# A minibinder against a Pseudomonas DUF6916 domain-containing protein

Target sequence: MSAVDEFPMPSRAQLMAADPAGFKLQVGPGEHIAVELVDLRDGLGMSDEYECFAAIFALPQGVRLPQAVFRLTASDACQWLVLMTPMMPLRDGRHALQMVIHALRTAHP

Starting binder: MKLLEKMENSEEYIELARKTGNPMGTLQLEVTEEELEEVLKEVKELQQSDDELFRYFISAEVWEDEDGVTYVNIHYPVKPR

In silico complex, binder last:
């Protein structure tokens, strides 16, 4: 079992600390596509106990992926299962995927 | 259009929500102009409901692909049944 339970969501802090160009999505057995974290958009949580944000990942030029649940891996080998959905292409022409998180944060005062 | 029925039909996302603790599903719809108006009206009605989950968790984003096809991405709170 990895050090990260494969079910938890990434935190905003984990995404910010990671190399934005070091992410990849598994698209098949042994098949990965490199993705770049290009934006984190904060949302309004239901209460202080919630973390609410969207993360925007750029696909390589000319690459498109459909909405799906992906295994997202950071360069430090942390992995997550995340639902990602196509969104408006970036200004540089790259297609983008968005994941939206609105989940309880760690309960530390 | 009945968004609540379409949201409840996302069983894969319900299971993912239970496993991850993130209750956020996304429904992407290809829409005509008339359907878009109906969808946005339904989203607004849910945003104004007394249910805190819908009030804070539902949103919609409209975008157009390179072929001129219009999509709406609806982010919504997934509720197990």
């Amino acid at each position: 079992m990895s050090a990260v339970d494969e079910f938890p969501m990434p935190s905003r802090a984990q995404l910010m600390a990671a190399d934005p160009a070091g992410f990849k999505l598994q698209v098949g057995p042994g098949e990965h596509i490199a993705v770049e974290l290009v934006d984190l958009r904060d949302g309004l949580g239901m209460s202080d106990e919630y973390e609410c944000f969207a993360a925007i990942f750029a696909l390589p030029q000319g690459v498109r992926l459909p909405q799906a649940v992906f295994r997202l891996t950071a360069s430090d080998a942390c992995q997550w299962l995340v639902l990602m959905t196509p969104m408006m292409p970036l200004r540089d022409g790259r297609h983008a995927l968005q994941m939206v998180i609105h989940a309880l944060r760690t309960a530390h005062p | 259009m009945k968004l609540l029925e379409k949201m409840e039909n996302s069983e894969e996302y319900i299971e993912l929500a239970r496993k991850t603790g993130n209750p956020m599903g996304t429904l992407q719809l290809e829409v005509t102009e008339e359907e878009l108006e109906e969808v946005l009206k339904e989203v607004k009605e849910l945003q104004q409901s007394d249910d805190e989950l819908f009030r804070y968790f539902i949103s919609a984003e409209v975008w157009e692909d390179e072929d001129g096809v219009t999509y709406v991405n609806i982010h919504y709170p997934v509720k197990p049944r």

All structures and binding outcomes described here came from computation, and none was measured.

## The binder's helices and the target's Met46 loop

In the first round, Y56F+F57Q was computed to be unfavorable relative to the starting design. Both original residues, on the binder's fourth helix, had rested against the target's Met46. Phe56 moved to target Leu44, while Gln57 hydrogen-bonded to target His102 but gave up Met46 and Tyr50. The new polar bond may not have repaid the lost aromatic cover on the methionine.

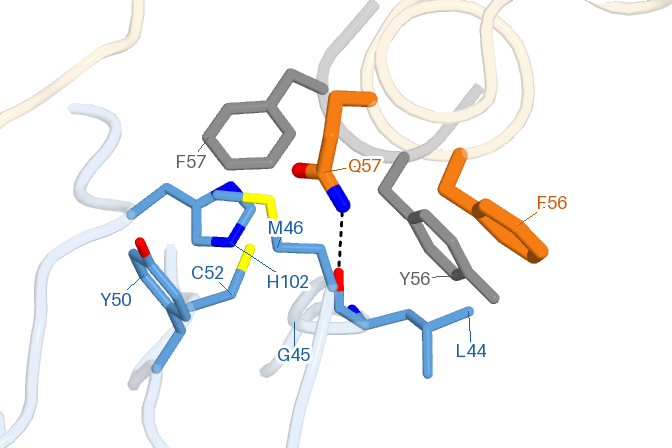
Y56F+F57Q near target Leu44, Met46, Tyr50 and His102, with old side chains in gray, new ones in orange and target residues in blue. The close-ups each come from a single predicted structure, whose polar contacts are dashed; some don't hold up in repeat predictions, and the text doesn't count them.

L16F+Y56R was also computed to be unfavorable. On the binder's second helix, Phe16 extended the leucine's contact with target Val69 to Leu81 and Val82. Arg56 exchanged Met46 for a hydrogen bond to the target's Gly45 backbone, and binder Tyr13 lost its hydrogen bond to target Gln67. The cost could not be assigned to either edit.

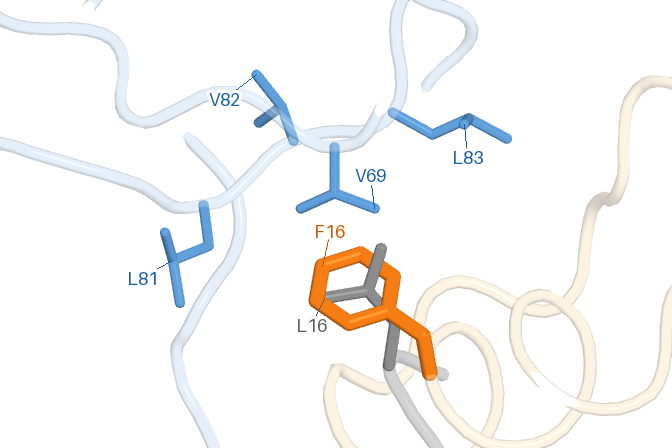
L16F beside target Val69, Leu81, Val82 and Leu83.

The computed effect of Y13W+T20V, both on the second helix, was unfavorable. Trp13 spread over the target's Met9, Val69, Val82 and Leu83 without the tyrosine's bond to Gln67, and Val20 traded target Phe7 for Pro8. Binder Leu16 lost Val69, so the bulky indole may have displaced its neighbor.

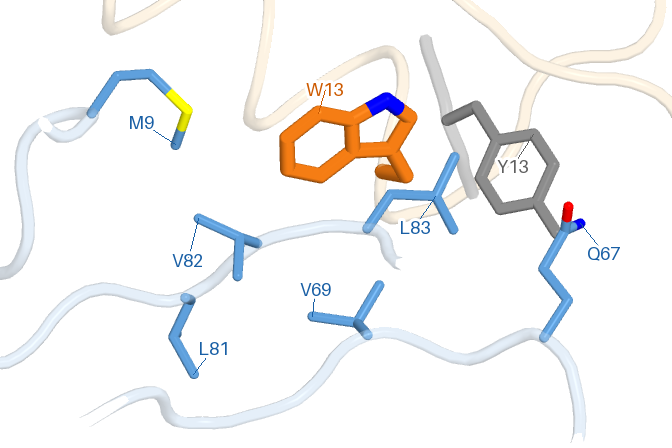
Y13W among target Met9, Gln67, Val69, Val82 and Leu83.

## The binder's loop at target Val100 and His102

N22L+F57H was computed to be strongly unfavorable. No reliable bound arrangement emerged, so the new contacts were unknown. The binder's Asn22 had hydrogen-bonded to the backbone of target Val100 and His102, which a leucine side chain cannot do. That loss was a plausible cause, although Phe57 had been replaced too.

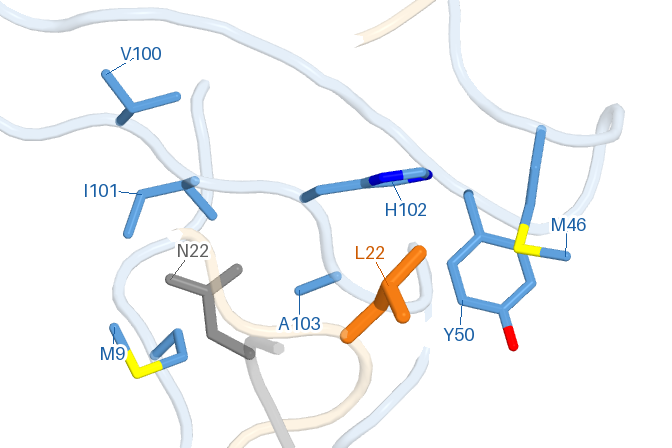
N22L with target Met9, Val100, Ile101 and His102.

L16F+P23N was computed to be favorable and became the best design so far. Binder Phe16 again reached the target's Val69, Leu81 and Val82. Where Pro23 had only grazed target His102, Asn23 lay against Met46 and His102 and formed a backbone-to-backbone hydrogen bond with the latter. Proline lacks an amide hydrogen and restricts the chain, so its removal may have let the loop pair with the target's strand, though this round did not separate the edits.

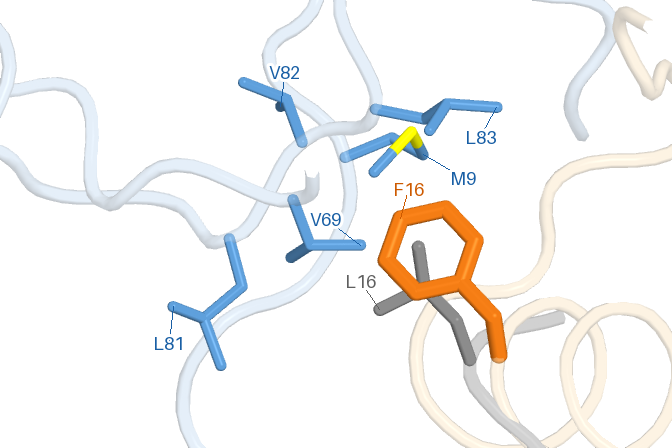
L16F with target Met9, Val69, Leu81, Val82 and Leu83.

For T20V+N23L, the computed outcome was strongly unfavorable. The binder settled into a different position, with Val20 touching target Phe7 as well as Met9. Leu23 bonded through its backbone to target Val100 instead of His102 and left Met46, while binder Asn22 lost Met9 and its bond to His102. The loop appeared to have slipped along the target's strand.

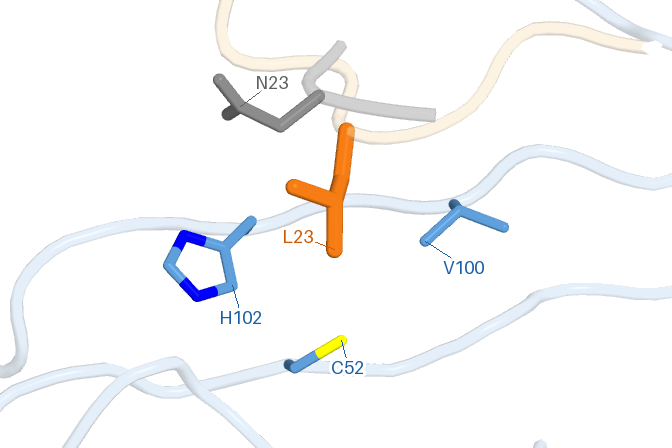
N23L near target Val100 and His102, with the old binder overlaid on the new pose.

## The flanks of the interface

K19F+L53F+E66Y was computed to be unfavorable. Binder Phe19, like the lysine, only brushed the target's N-terminus, and Phe53 kept the leucine's contact with target Met46. In a binder loop, Glu66 had hydrogen-bonded to target His95, whereas Tyr66 leaned on Pro89 and His95 and bonded to the Gly93 backbone. These contacts did not explain the decline.

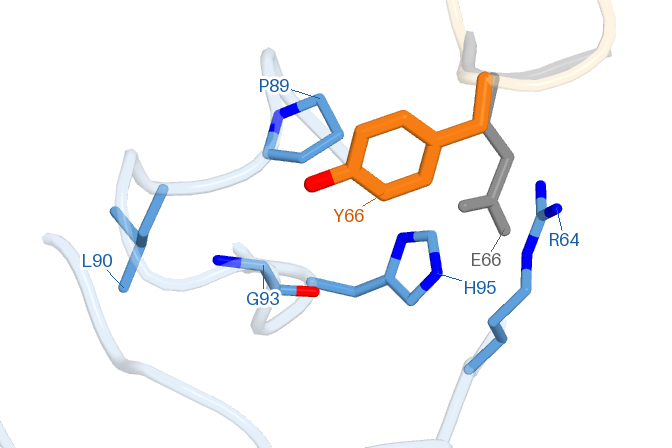
E66Y near target Arg64, Pro89, Gly93 and His95.

The next round, F57Y+R81Q, was computed to be favorable, and both edits were carried forward. Binder Tyr57 kept the ring against target Met46 and His102 and added hydrogen bonds to the backbone of Leu44, Gly45 and Met46. A hydroxyl suits a loop whose peptide groups are exposed. The binder's C-terminal residue 81 had no lasting contact in either form, making tyrosine the likelier, though unproven, source of the gain.

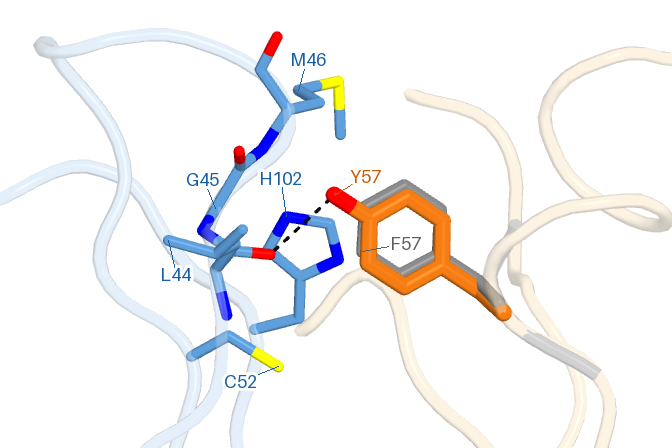
F57Y beside target Leu44, Gly45, Met46 and His102.

## The binder's first strand and its neighbors

N22Q+M24L was computed to be strongly unfavorable. Leu24, on the binder's first strand, covered target Val100 and His102 as the methionine had. Gln22 kept the bond to the Val100 backbone and gained Ile101, but lost the bond to His102, and binder Asn23 came away from both Met46 and His102. An amide longer by one methylene may have been enough to misalign the loop.

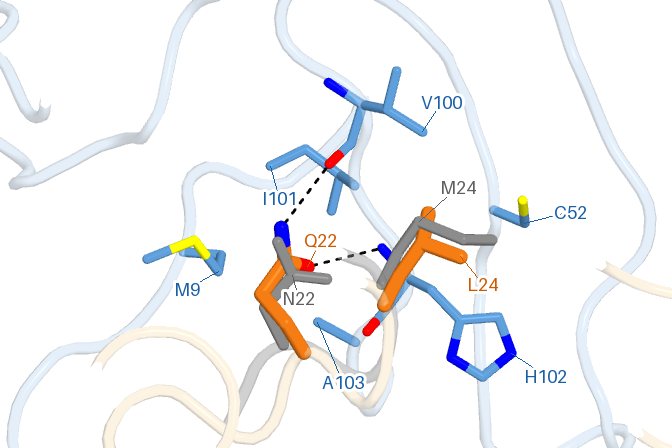
N22Q+M24L with target Met9, Val100, Ile101 and His102.

F16L+G21Y+E66P was computed to be neutral and was not kept. Binder Leu16 reached the same target residues as phenylalanine, and Tyr21, like glycine, only skimmed target His102 and Ala103. Pro66 moved to target Pro89 and His95, while binder Asp67 took over the salt bridge to target Arg64. Leucine's adequacy hinted that the earlier gain from L16F+P23N owed more to Asn23.

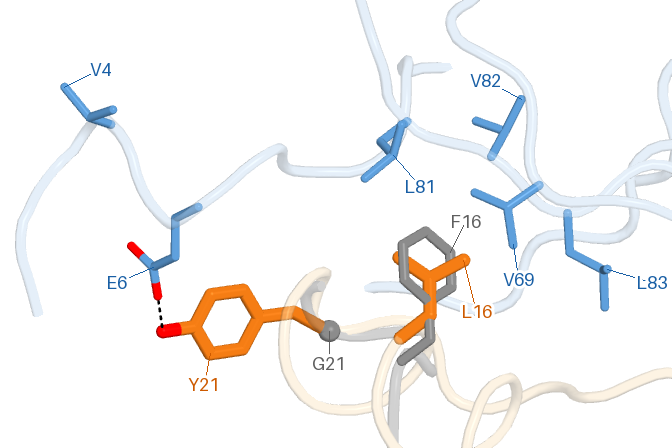
F16L+G21Y with target Val4, Glu6, Val69, Leu81, Val82 and Leu83.

K6R+G25T+E64Q was computed to be favorable, giving a new best design so far. Binder positions 6 and 64 stayed clear of the target before and after, and Thr25 came only into marginal contact with target Leu83. The contacts did not account for the gain. Threonine favors strands more than glycine does and might have steadied the binder's sheet, but it was not tested alone.

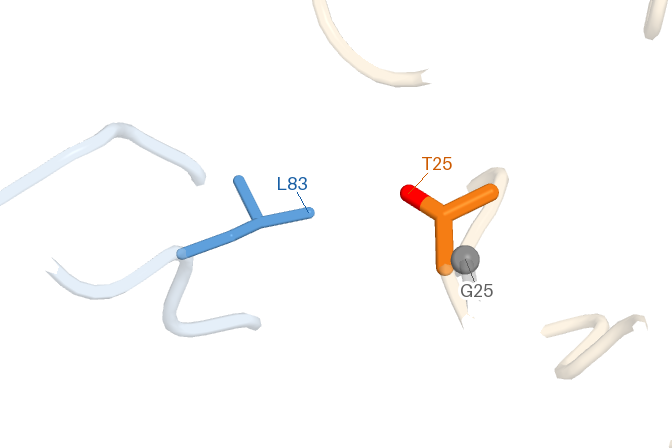
G25T near target Leu83.

Y13R+T26E+V62I had an unfavorable computed effect. Binder Arg13 retained target Leu83 but lost Gln67 and Val69. Glu26 kept the backbone bond to target Gln67 and added a hydrogen bond to Thr85, while Ile62, like valine, hardly reached target Met88. Placing charges beside a largely nonpolar surface may have cost more than the new bond returned.

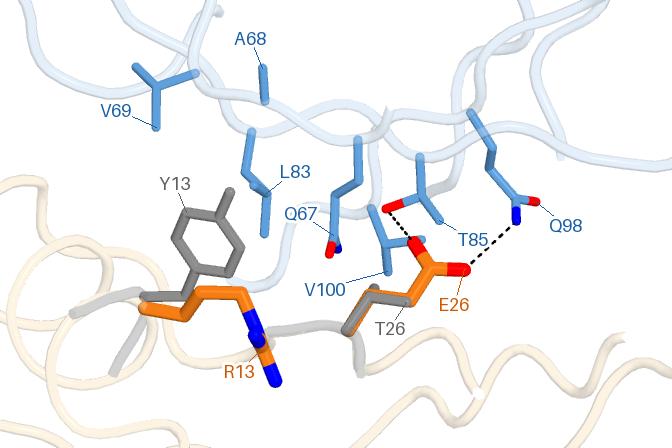
Y13R+T26E with target Gln67, Val69, Leu83 and Thr85.

## The binder's outer surface and the target's Leu83 patch

K41R+D67E was computed to make no appreciable difference. Position 41, on the binder's third helix, stayed away from the target, and binder Glu67 only just reached target Arg64. Both edits preserved charge, and neither was kept.

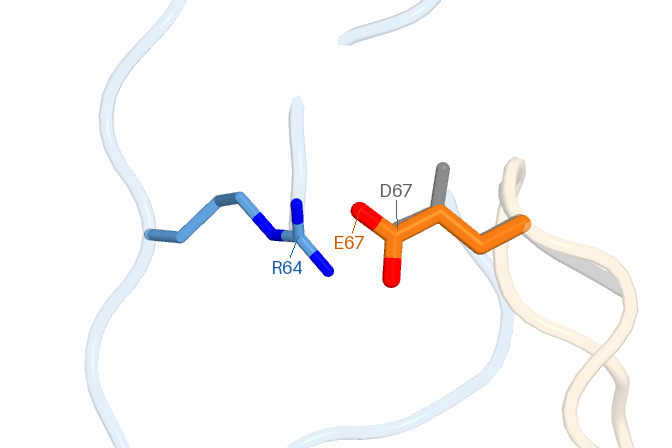
D67E near target Arg64.

Y13A+D67E was likewise computed to be neutral and was set aside. Binder Ala13 gave up the tyrosine's contacts with target Gln67, Val69 and Leu83, and Glu67 found no consistent partner. The ring therefore seemed dispensable, and its loss alone was unlikely to explain the previous declines involving position 13.

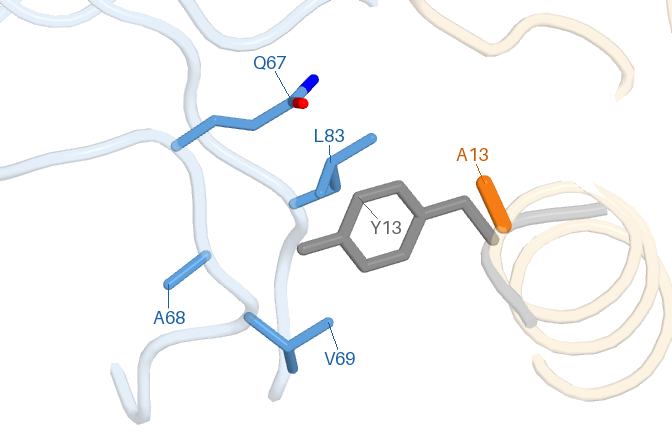
Y13A with target Gln67, Ala68, Val69 and Leu83.

With I58L+P80Q, the computed outcome was essentially unchanged, and the edits were dropped. Neither binder loop position engaged the target before or after. Elsewhere, binder Phe16 reached target Met9 and Asn23 added a bond to the target's His102 backbone, without evident benefit.

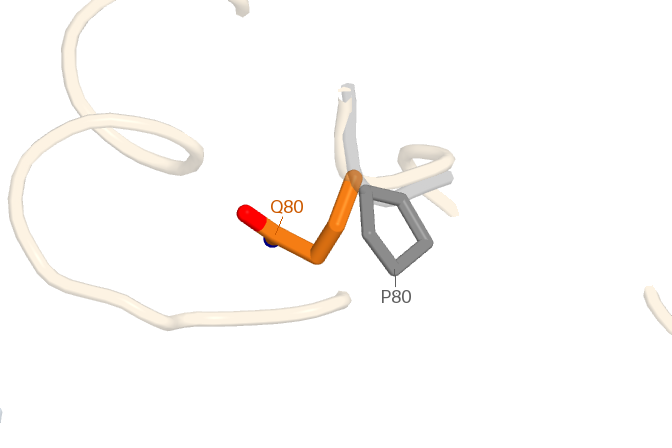
P80Q, with no target residue close enough to be drawn.

Y13A+P80Q was computed to be neutral and was not adopted. Ala13 again withdrew from the target, and Gln80 remained apart from it. Binder Lys19 gained a backbone bond with target Val4, and Asn23 again bonded to the His102 backbone. The result supported the view that Tyr13 contributed little.

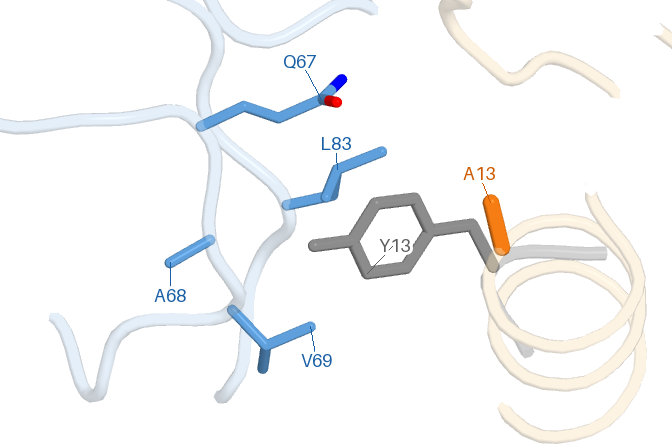
Y13A beside target Gln67, Val69 and Leu83.

E11K+E34K had no clear computed effect and was left behind. These positions, on the binder's second and third helices, lay outside the interface with either charge, which probably explained the tolerance.

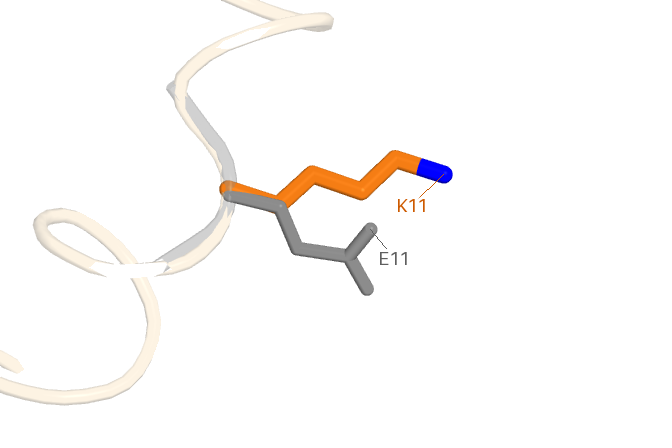
E11K, with no target residue near enough to be shown.

Y13D+N23R was computed to be strongly unfavorable. The binder repositioned, with Asp13 hydrogen-bonded to target Gln67 and touching Leu83. Arg23 left target Met46 and moved its backbone bond from His102 to Val100, as Leu23 had done. Binder Asn22 lost its bond to His102, and Met24 lost both Val100 and His102. The recurring slip suggested that position 23 set the loop's alignment, although the aspartate may also have contributed.

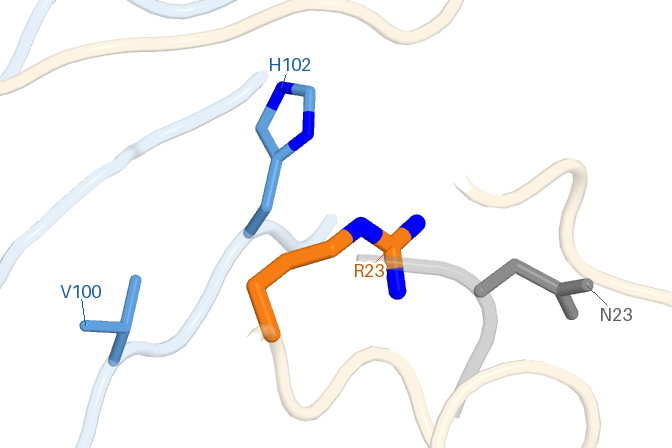
N23R near target Val100 and His102, with the old binder superimposed on the new pose.

## What the target wants from a binder

The best design overall carried K6R+L16F+P23N+G25T+F57Y+E64Q+R81Q. It was computed to be far more favorable than the start, with a confidently predicted interface.

Its sequence: MKLLERMENSEEYIEFARKTGNNMTTLQLEVTEEELEEVLKEVKELQQSDDELFRYYISAEVWQDEDGVTYVNIHYPVKPQ

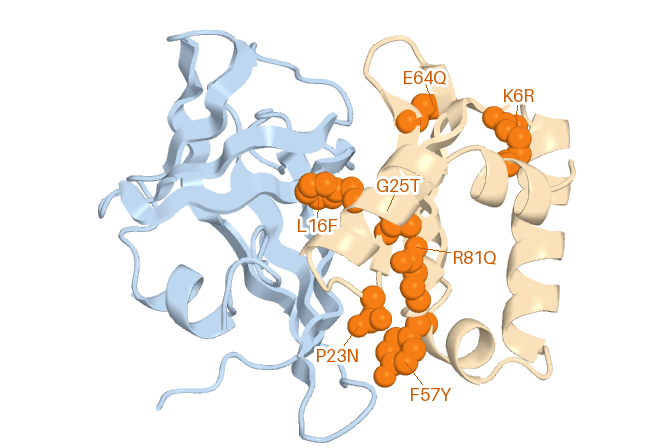
The whole final complex, with the target in pale blue, the binder in pale orange and side chains that differ from the start as orange spheres.

The predictions favored short amides at binder positions 22 and 23, holding the loop against the target's Val100–His102 backbone, with Met24 alongside. They favored tyrosine at 57, whose ring covered target Met46 and His102 and whose hydroxyl could reach the Leu44–Met46 backbone. Either phenylalanine or leucine suited binder position 16, against target Val69, Leu81 and Val82.

The rest of the modelled interface came mainly from the binder's sheet. Thr26 and Gln28 lay on target Thr85, Gln28 and Asn73 bonded to the target's Pro86 backbone, Glu61 and His75 bonded to target Gln98, and Trp63 covered target Pro86–Pro89. Of these, only Thr26 was edited, so their individual importance remained untested.

The predictions argued most strongly against leucine or glutamine at binder position 22 and leucine or arginine at 23. Position 13 accepted alanine, whereas designs with tryptophan or a charge there fared worse, as did those with glutamine or histidine at 57. Each of these came with other edits, so the warnings remained inferences, and extra contacts alone did not reliably improve predicted binding.